# Shaping a minibinder against a DUF2249 protein

The target is a DUF2249 domain-containing protein from the bacterial phylum Aquificota, and the sequence used here may cover only one of its domains.

Target sequence: MVINQVGSFNHMYVMLSQEGILPSARGYRRIYILLEGSAKYMLGQKFGISQSPCVFGVEEGDIFALIPVDRASILEISLGKDEECEGETIDLRFVEHGARHPLVMKKFSELKKGEGFYIINDHDPLPLYFQMSFAFPKKVGWRYVEVKEDFWKIGIKKLKE

Its binding site has two parts. One lies mainly on strands and includes Lys40, Met42, Phe47, Gly48 and Ile49, along with Gln45 in a loop. The other is mainly helical and includes His97, His101, Pro127, Phe130, Gln131 and Phe134, along with the loop residue His123.

Starting binder, 63 residues: NKAKSQLKTHIRRNIEYFPDINPEDWSIYYKDFAEKSGLSQYKDVIDESLKTKDKELVDKAFA

Folding the sequences together gives this model.
């Protein structure tokens, strides 16, 4: 069954994608099915490549990415829904490179469950997720909000205490 | 030894599958992991392998 739009079935949301899945860590479980093609993946601490058909189960707080090698068809089934996160935006482009990670780590440590903030970086800040997740296992929500040249906006959320 | 194996595998697969995602920042993460895991002797190899995208340097150094 192929679904081209979001549906809801007892808090289950379904989407079909042919463009891949940017790295994200959410406060709910997700299932991804690679229906066609092959793709590189990140699943928690596992990096690899997979051929269709393949099913990925993604736990709360685990990073997941699925990047087509050439072309792919991907079904996403989410057992929850993103809620907008109110919080400040920290533009790291005005922060010295060596000070960026400590600043974000400190900010994150001060959050309570459900609180969050945004960062803006001049390049893909994905390695920061891994540093945060190492220090705060399973607590780090991560999503790309807007990506353009020299502008990488990420939503960061504390998923649990 | 478990932490050493995890570090080796993660770096190697990073270079193999995602070599262009911000290698300098990956070095920051892996060096922090190494320091907290008693593996600080690998910090220079971490920097060099990610900078040069040299997975065989990883294999040799962590052998």
């Amino acid at each position: 069954m192929v679904i081209n739009q979001v549906g809801s079935f007892n808090h289950m949301y379904v989407m079909l994608s042919q463009e891949g899945i940017l790295p994200s860590a959410r406060g709910y479980r997700r299932i991804y099915i690679l229906l066609e093609g092959s793709a590189k993946y990140m699943l928690g601490q596992k990096f690899g490549i997979s051929q269709s058909p393949c099913v990925f189960g993604v736990e709360e707080g685990d990073i997941f990415a699925l990047i087509p090698v050439d072309r792919a068809s991907i079904l996403e089934i989410s057992l929850g829904k993103d809620e907008e996160c109110e919080g400040e935006t920290i533009d790291l482009r005005f922060v010295e490179h060596g000070a960026r990670h400590p600043l974000v780590m400190k900010k994150f440590s001060e959050l309570k469950k459900g609180e969050g903030f945004y960062i803006i970086n001049d390049h893909d800040p994905l390695p920061l997720y891994f540093q945060m997740s190492f220090a705060f296992p399973k607590k780090v929500g991560w999503r790309y909000v807007e990506v353009k040249e020299d502008f990488w906006k990420i939503g960061i959320k504390k998923l649990k205490e | 030894n478990k932490a050493k194996s995890q570090l080796k595998t993660h770096i190697r697969r990073n270079i193999e599958y995602f070599p262009d995602i911000n290698p300098e920042d990956w070095s920051i993460y892996y060096k922090d992991f190494a320091e907290k895991s008693g593996l600080s002797q690998y910090k220079d190899v971490i920097d060099e392998s990610l900078k040069t995208k040299d997975k065989e340097l990883v294999d040799k150094a962590f052998a």

The binder meets this site with its first two helices and the loop between them. Every structure and effect described here comes from computer prediction, and no binding has been measured. Each mutant makes one change to the working design, the best design so far, and is compared with it.

## 1. His10 to Phe

His10, in the binder's first helix, hydrogen-bonds to target Gln45 and rests against Gln45, Phe47 and Phe130. Changing it to Phe is predicted to diminish binding sharply, and the mutant has no reliably modelled position on the target. Phenylalanine might seem suited to these aromatic neighbours, but it is larger than histidine and cannot hydrogen-bond through its ring. Either difference could matter.

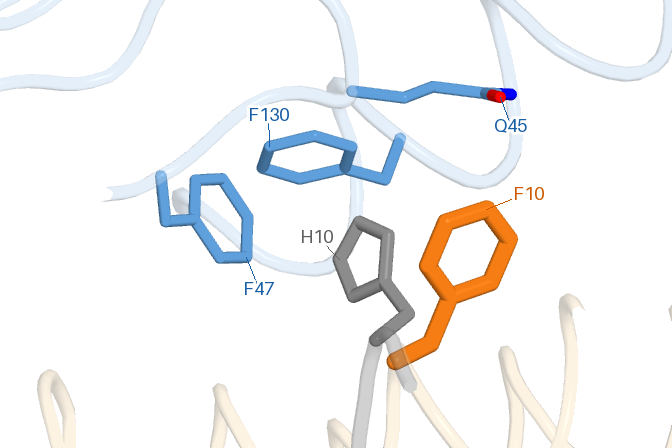
His10 to Phe near target Gln45, Phe47 and Phe130, with the old side chain in gray, the new one in orange and target residues in blue. Each close-up shows one of several predicted models, with close polar atoms joined by dashes; the text counts only contacts that most of the models share.

## 2. Ile21 to Gln

Ile21 sits in the binder's connecting loop, against target Leu126. With Gln in its place, the design is a poorer predicted binder. The glutamine only grazes target Asp124, although binder Phe18 picks up a contact with Ile67. A nonpolar contact seems to have been given up without a firm polar one in return.

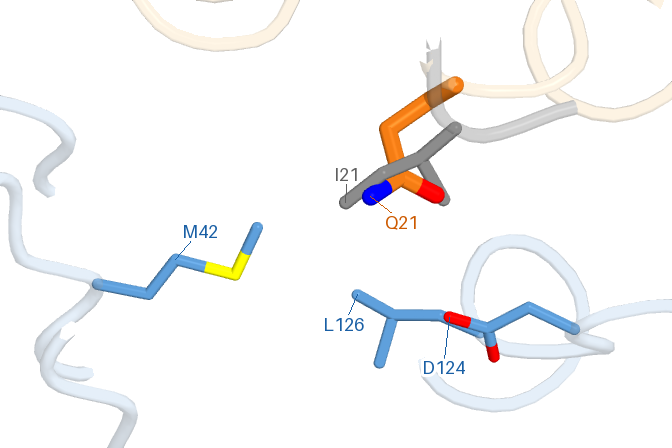
Ile21 to Gln, shown with target Met42, Asp124 and Leu126.

## 3. Tyr17 to Phe

Near the end of the first helix, binder Tyr17 lies against target Lys40, Phe47, Gly48 and Ile49, and its backbone hydrogen-bonds to Lys40. When it becomes Phe, the modelled interface deteriorates.

The ring still touches Lys40, Phe47 and Gly48, but the Ile49 contact and the backbone bond are gone. Binder Arg13 also loses its hydrogen bond to the Phe47 backbone, Asn14 leaves Phe47, and Phe18 leaves Lys40. Removing one hydroxyl group appears to alter how this whole stretch sits on the strands.

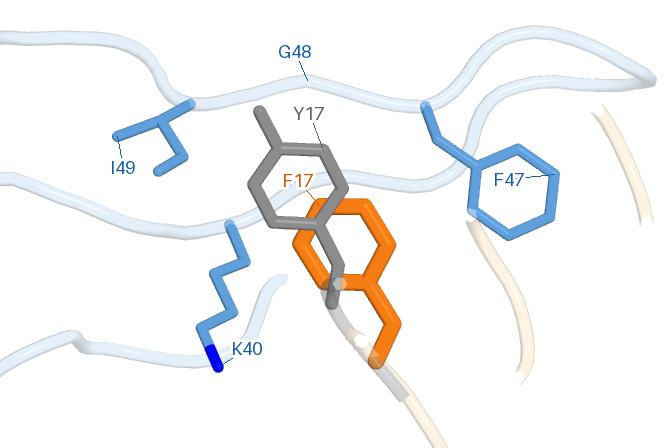
Tyr17 to Phe beside target Lys40, Phe47, Gly48 and Ile49.

## 4. Phe18 to Tyr

The binder's loop residue Phe18 nestles among target Lys40, Tyr41, Met42 and Phe47. Tyr at this position makes a much poorer predicted binder. The new ring touches only Met42 and Ile67, while binder Tyr17 loses Ile49 and Trp26 loses Phe47. This largely nonpolar pocket probably cannot accommodate a hydroxyl group without displacing the ring.

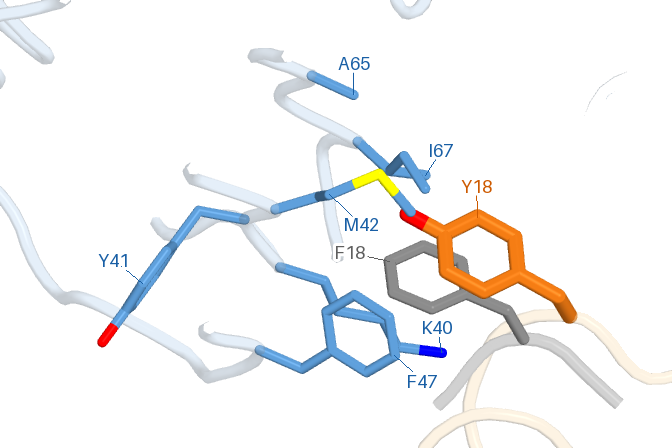
Phe18 to Tyr among target Lys40, Tyr41, Met42, Phe47, Ala65 and Ile67.

## 5. Tyr30 to Leu

Tyr30, in the binder's second helix, makes only a glancing contact with target Phe47. The change to Leu is predicted to diminish binding severely, leaving the placement of the binder uncertain. So small a contact does not explain so large a loss. The tyrosine may instead support the binder's own fold or position neighbouring side chains.

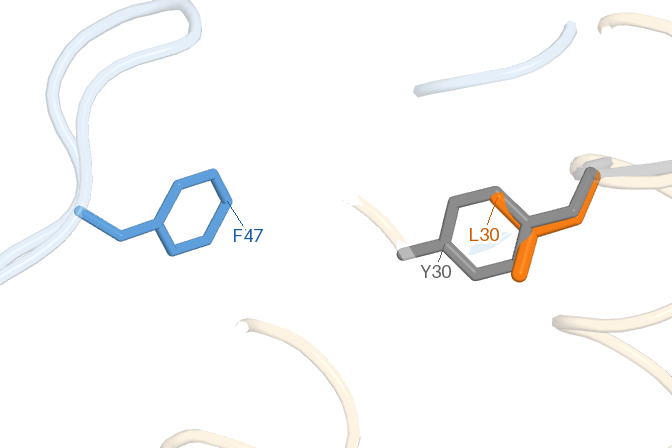
Tyr30 to Leu, with target Phe47.

## 6. Tyr17 to Asn

Binder Tyr17, with its contacts to target Lys40, Phe47, Gly48 and Ile49, now becomes Asn. The modelled interface deteriorates greatly. Asparagine touches only Gly48 and the backbone bond to Lys40 disappears, though binder Phe18 gains Ile67. A short, polar side chain is probably a poor cover for this mostly nonpolar surface.

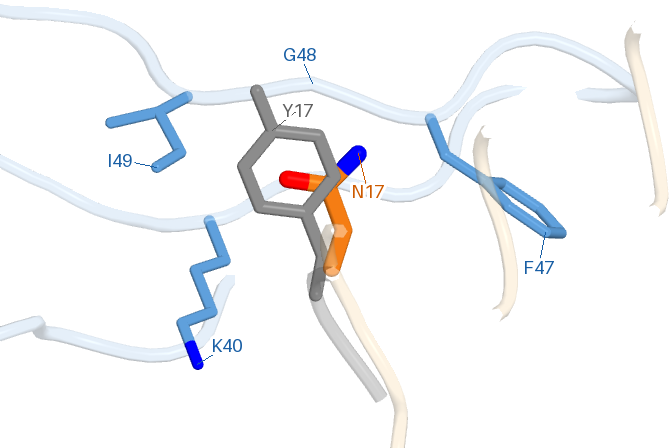
Tyr17 to Asn, shown against target Lys40, Phe47, Gly48 and Ile49.

## 7. Tyr17 to Leu

The same tyrosine, spanning target Lys40 and the stretch from Phe47 to Ile49, is changed to Leu. This is predicted to boost binding, and the mutant becomes the working design.

Leucine keeps the backbone bond to Lys40 and touches Lys40, Phe47 and Gly48. The gain comes even though binder Arg13 loses its bond to the Phe47 backbone and Phe18 loses Tyr41. The position evidently needs no aromatic ring. Leucine may offer enough nonpolar surface while letting the backbone sit well, something neither Phe nor Asn appears to achieve.

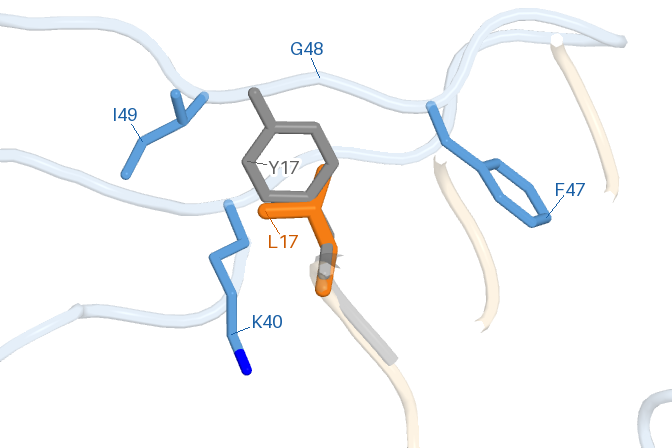
Tyr17 to Leu, with target Lys40, Phe47, Gly48 and Ile49.

## 8. Phe18 to Ile

In the working design, binder Phe18 contacts target Lys40, Met42, Phe47 and Ile67. Replacing it with Ile gives a far poorer predicted binder, for which no dependable bound arrangement emerges. Isoleucine is nonpolar too, but smaller and branched. Taken with the Tyr mutant, this suggests that the pocket favours a flat ring with no polar tip.

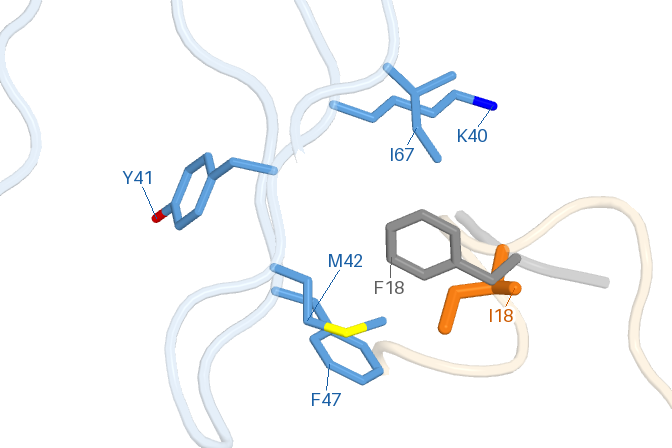
Phe18 to Ile near target Lys40, Tyr41, Met42, Phe47 and Ile67.

## 9. Ile21 to Gln alongside Leu17

Binder Ile21, which now rests on target Pro127, is again changed to Gln. The modelled interface improves, and Gln21 joins Leu17 in the working design.

This time the glutamine hydrogen-bonds to target Asp124. Binder Arg13 regains its bond to the Phe47 backbone, while Leu17 loses its side-chain contact with Lys40. The same change was unfavourable with Tyr17 present, so Leu17 probably shifts the loop enough to bring the amide within bonding distance. A result obtained in one background need not hold in another.

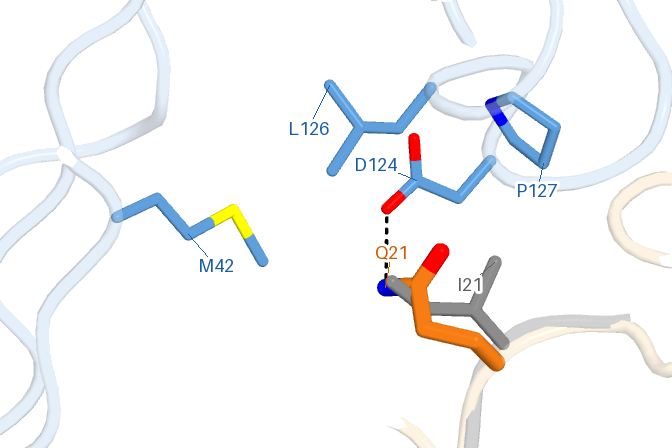
Ile21 to Gln, shown with target Met42, Asp124, Leu126 and Pro127.

## 10. Gln6 to Asp

Gln6, in the binder's first helix, has no consistent contact with the target. Changing it to Asp leaves predicted binding essentially unchanged, and the working design keeps Gln6. The aspartate finds no lasting partner either, so its negative charge probably lies too far from the interface to matter.

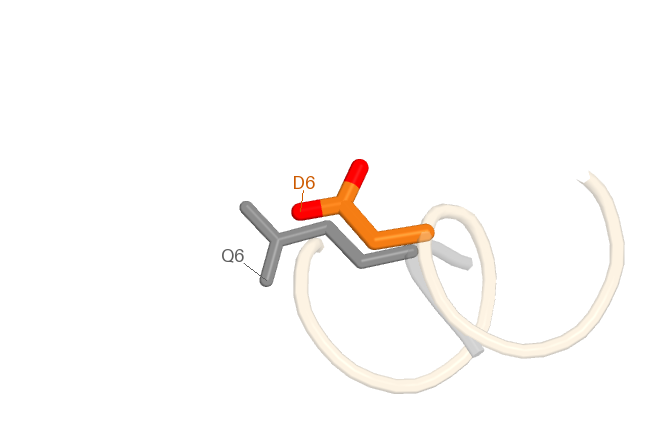
Gln6 to Asp, with no target residue near enough to be drawn.

## 11. His10 to Arg

Binder His10 now lies against target Gln45, Phe47 and Phe130 without a hydrogen bond. When Arg replaces it, the modelled interface deteriorates markedly. Arginine touches Gln45 and hydrogen-bonds to it, but loses both phenylalanines. Since Phe also fares badly here, the position seems to favour histidine's combination of a compact ring and polar atoms.

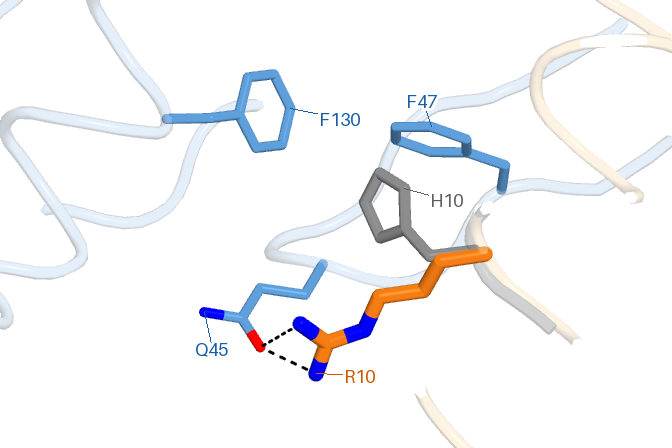
His10 to Arg beside target Gln45, Phe47 and Phe130.

## 12. Leu17 to Ile

Binder Leu17 touches target Phe47 and Gly48 and hydrogen-bonds to Lys40 through its backbone. Its isomer, Ile, is predicted to diminish binding substantially.

Isoleucine keeps all those interactions and adds side-chain contacts with Lys40 and Ile49. Elsewhere, binder His10 and Asn22 gain hydrogen bonds to target Gln45 and His123 respectively, while Gln21 loses its bond to Asp124. These contacts do not readily account for the large drop. One possibility is that isoleucine, which branches next to the backbone, strains the helix end and shifts the following loop.

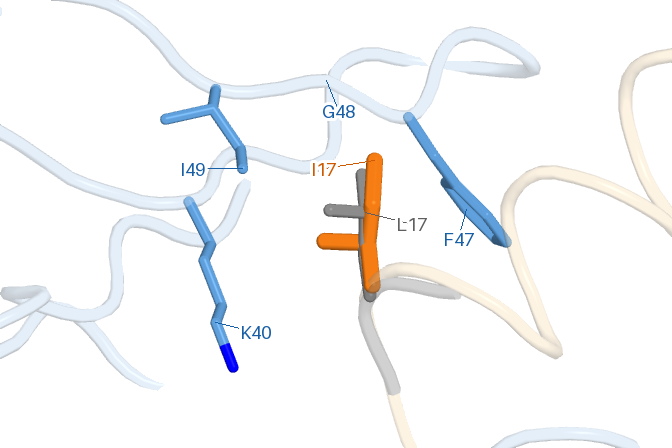
Leu17 to Ile, with target Lys40, Phe47, Gly48 and Ile49.

## 13. Asp25 to Asn

Early in the second helix, binder Asp25 hydrogen-bonds to target His97 and His123 and touches Pro127. The Asn mutant is a much poorer predicted binder. It retains His123 and Pro127 but loses His97. Hydrogen bonds from binder Gln21 to Asp124 and from binder Tyr29 to Gln45 also vanish. A charged carboxylate can accept bonds through both oxygens, so it probably bridges the histidines better than a neutral amide of similar shape.

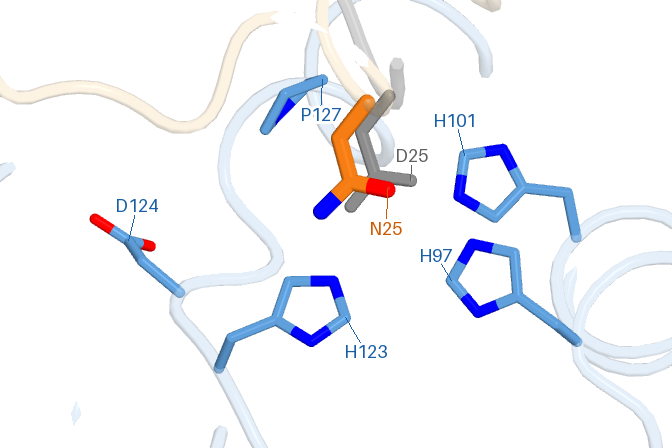
Asp25 to Asn among target His97, His101, His123, Asp124 and Pro127.

## 14. Lys36 to Tyr

Farther along the second helix, binder Lys36 leans on target Phe134. Changing it to Tyr is predicted to diminish binding. The tyrosine also touches Phe134, and binder Asp32 gains a hydrogen bond to Gln131, so the contacts leave the decline unexplained. Placing one aromatic ring beside another does not guarantee a gain.

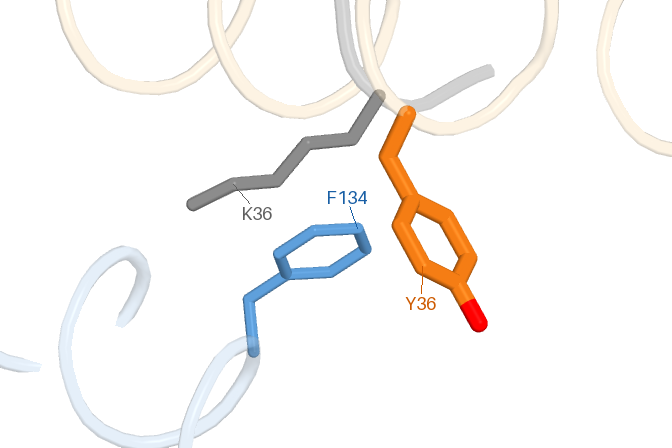
Lys36 to Tyr next to target Phe134.

## 15. Arg13 to Gln

Arg13, in the binder's first helix, rests on target Phe47 and hydrogen-bonds to its backbone. With Gln here, the modelled interface is about as good as before, and Arg13 stays in the working design. Glutamine reproduces both interactions, which suggests that reach and hydrogen bonding matter more than positive charge.

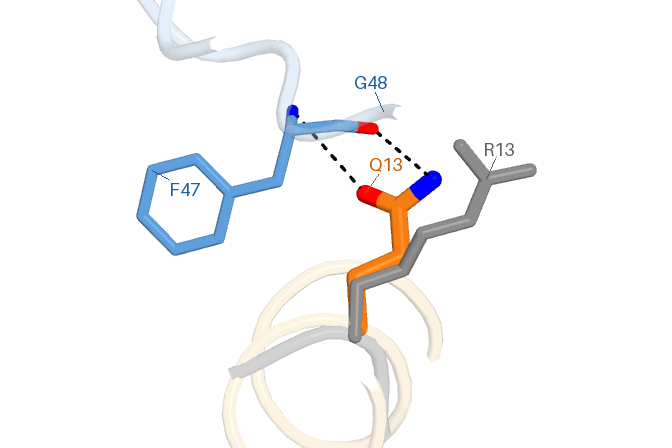
Arg13 to Gln, shown with target Phe47 and Gly48.

## 16. Ile28 to Ala

Binder Ile28 extends from the second helix to touch target His101. Shortening it to Ala yields a poorer predicted binder. Alanine makes no sustained contact with the target, so the likely cost is the loss of nonpolar packing against the histidine ring.

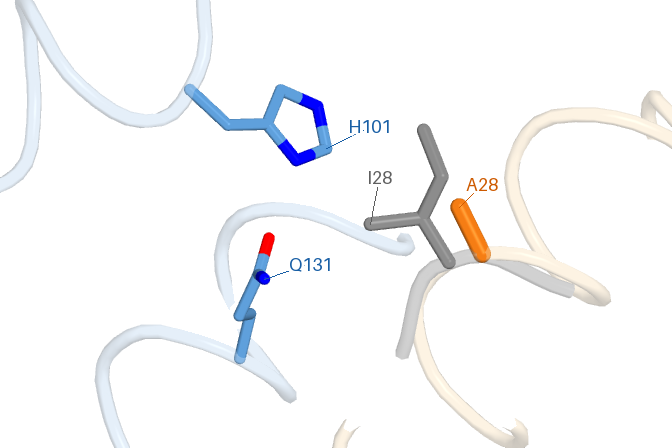
Ile28 to Ala near target His101 and Gln131.

## 17. Tyr29 to Ala

Tyr29, in the binder's second helix, hydrogen-bonds to target Gln45 and lies against Phe130, Gln131 and Phe134. The change to Ala is predicted to boost binding and is carried into the working design.

Alanine fits against Pro127 and Gln131. Binder His10 now hydrogen-bonds to Gln45, and both His10 and Tyr30 reach Phe134. In exchange, binder Gln21 loses its bond to Asp124, Asn22 leaves His123, and Trp26 leaves Phe47. Removing the bulky ring probably lets the helix settle against the target while other residues take over the tyrosine's partners.

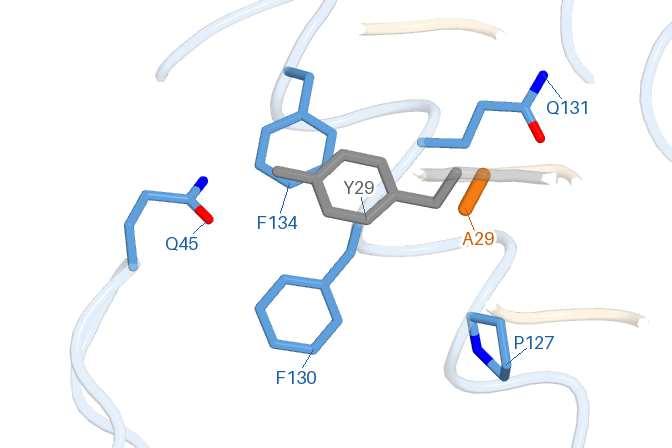
Tyr29 to Ala, with target Gln45, Pro127, Phe130, Gln131 and Phe134.

## The final design

The best design carries three changes: Tyr17 to Leu, Ile21 to Gln and Tyr29 to Ala. It is a far better predicted binder than the starting sequence, and its interface is modelled with confidence.

Final sequence: NKAKSQLKTHIRRNIELFPDQNPEDWSIAYKDFAEKSGLSQYKDVIDESLKTKDKELVDKAFA

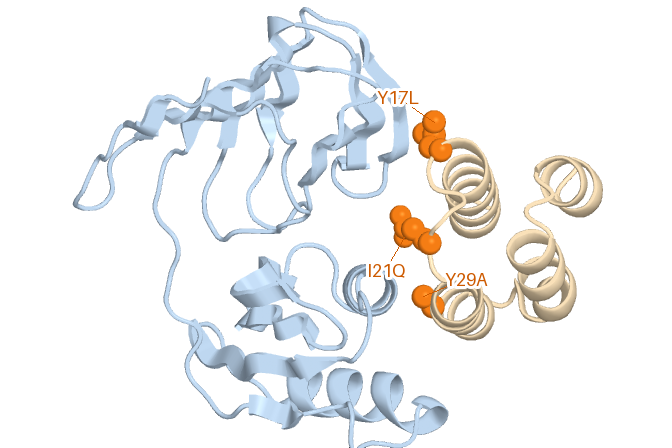
The whole final complex, with the target in pale blue, the binder in pale orange and the side chains that differ from the start as orange spheres.

## What this target wants from a binder

On the strands, the predictions favour a cluster of binder residues around target Phe47. Phe18 fills the pocket formed with Lys40, Met42 and Ile67, and Leu17 covers Phe47, Gly48 and Ile49. Position 13 reaches the Phe47 backbone about equally well with Arg or Gln. His10 links the two parts of the site, bonding to Gln45 and touching Phe47, Phe130 and Phe134.

On the helical side, they favour a carboxylate at binder position 25 between target His97 and His123, Ile28 against His101, and a small residue at 29 facing Pro127 and Gln131. Binder Trp26 and Phe33 add aromatic packing, though neither was varied. Gln21 helped once Leu17 was present, but its bond to Asp124 is absent from the final model, so its remaining contribution is uncertain.

The predictions argue against Phe or Arg at binder position 10, Phe, Asn or Ile at 17, Tyr or Ile at 18, Asn at 25, Ala at 28, Leu at 30 and Tyr at 36. Several of these look like conservative changes, so at the central positions the modelled interface appears to depend on exact shape and charge as well as on the general class of side chain.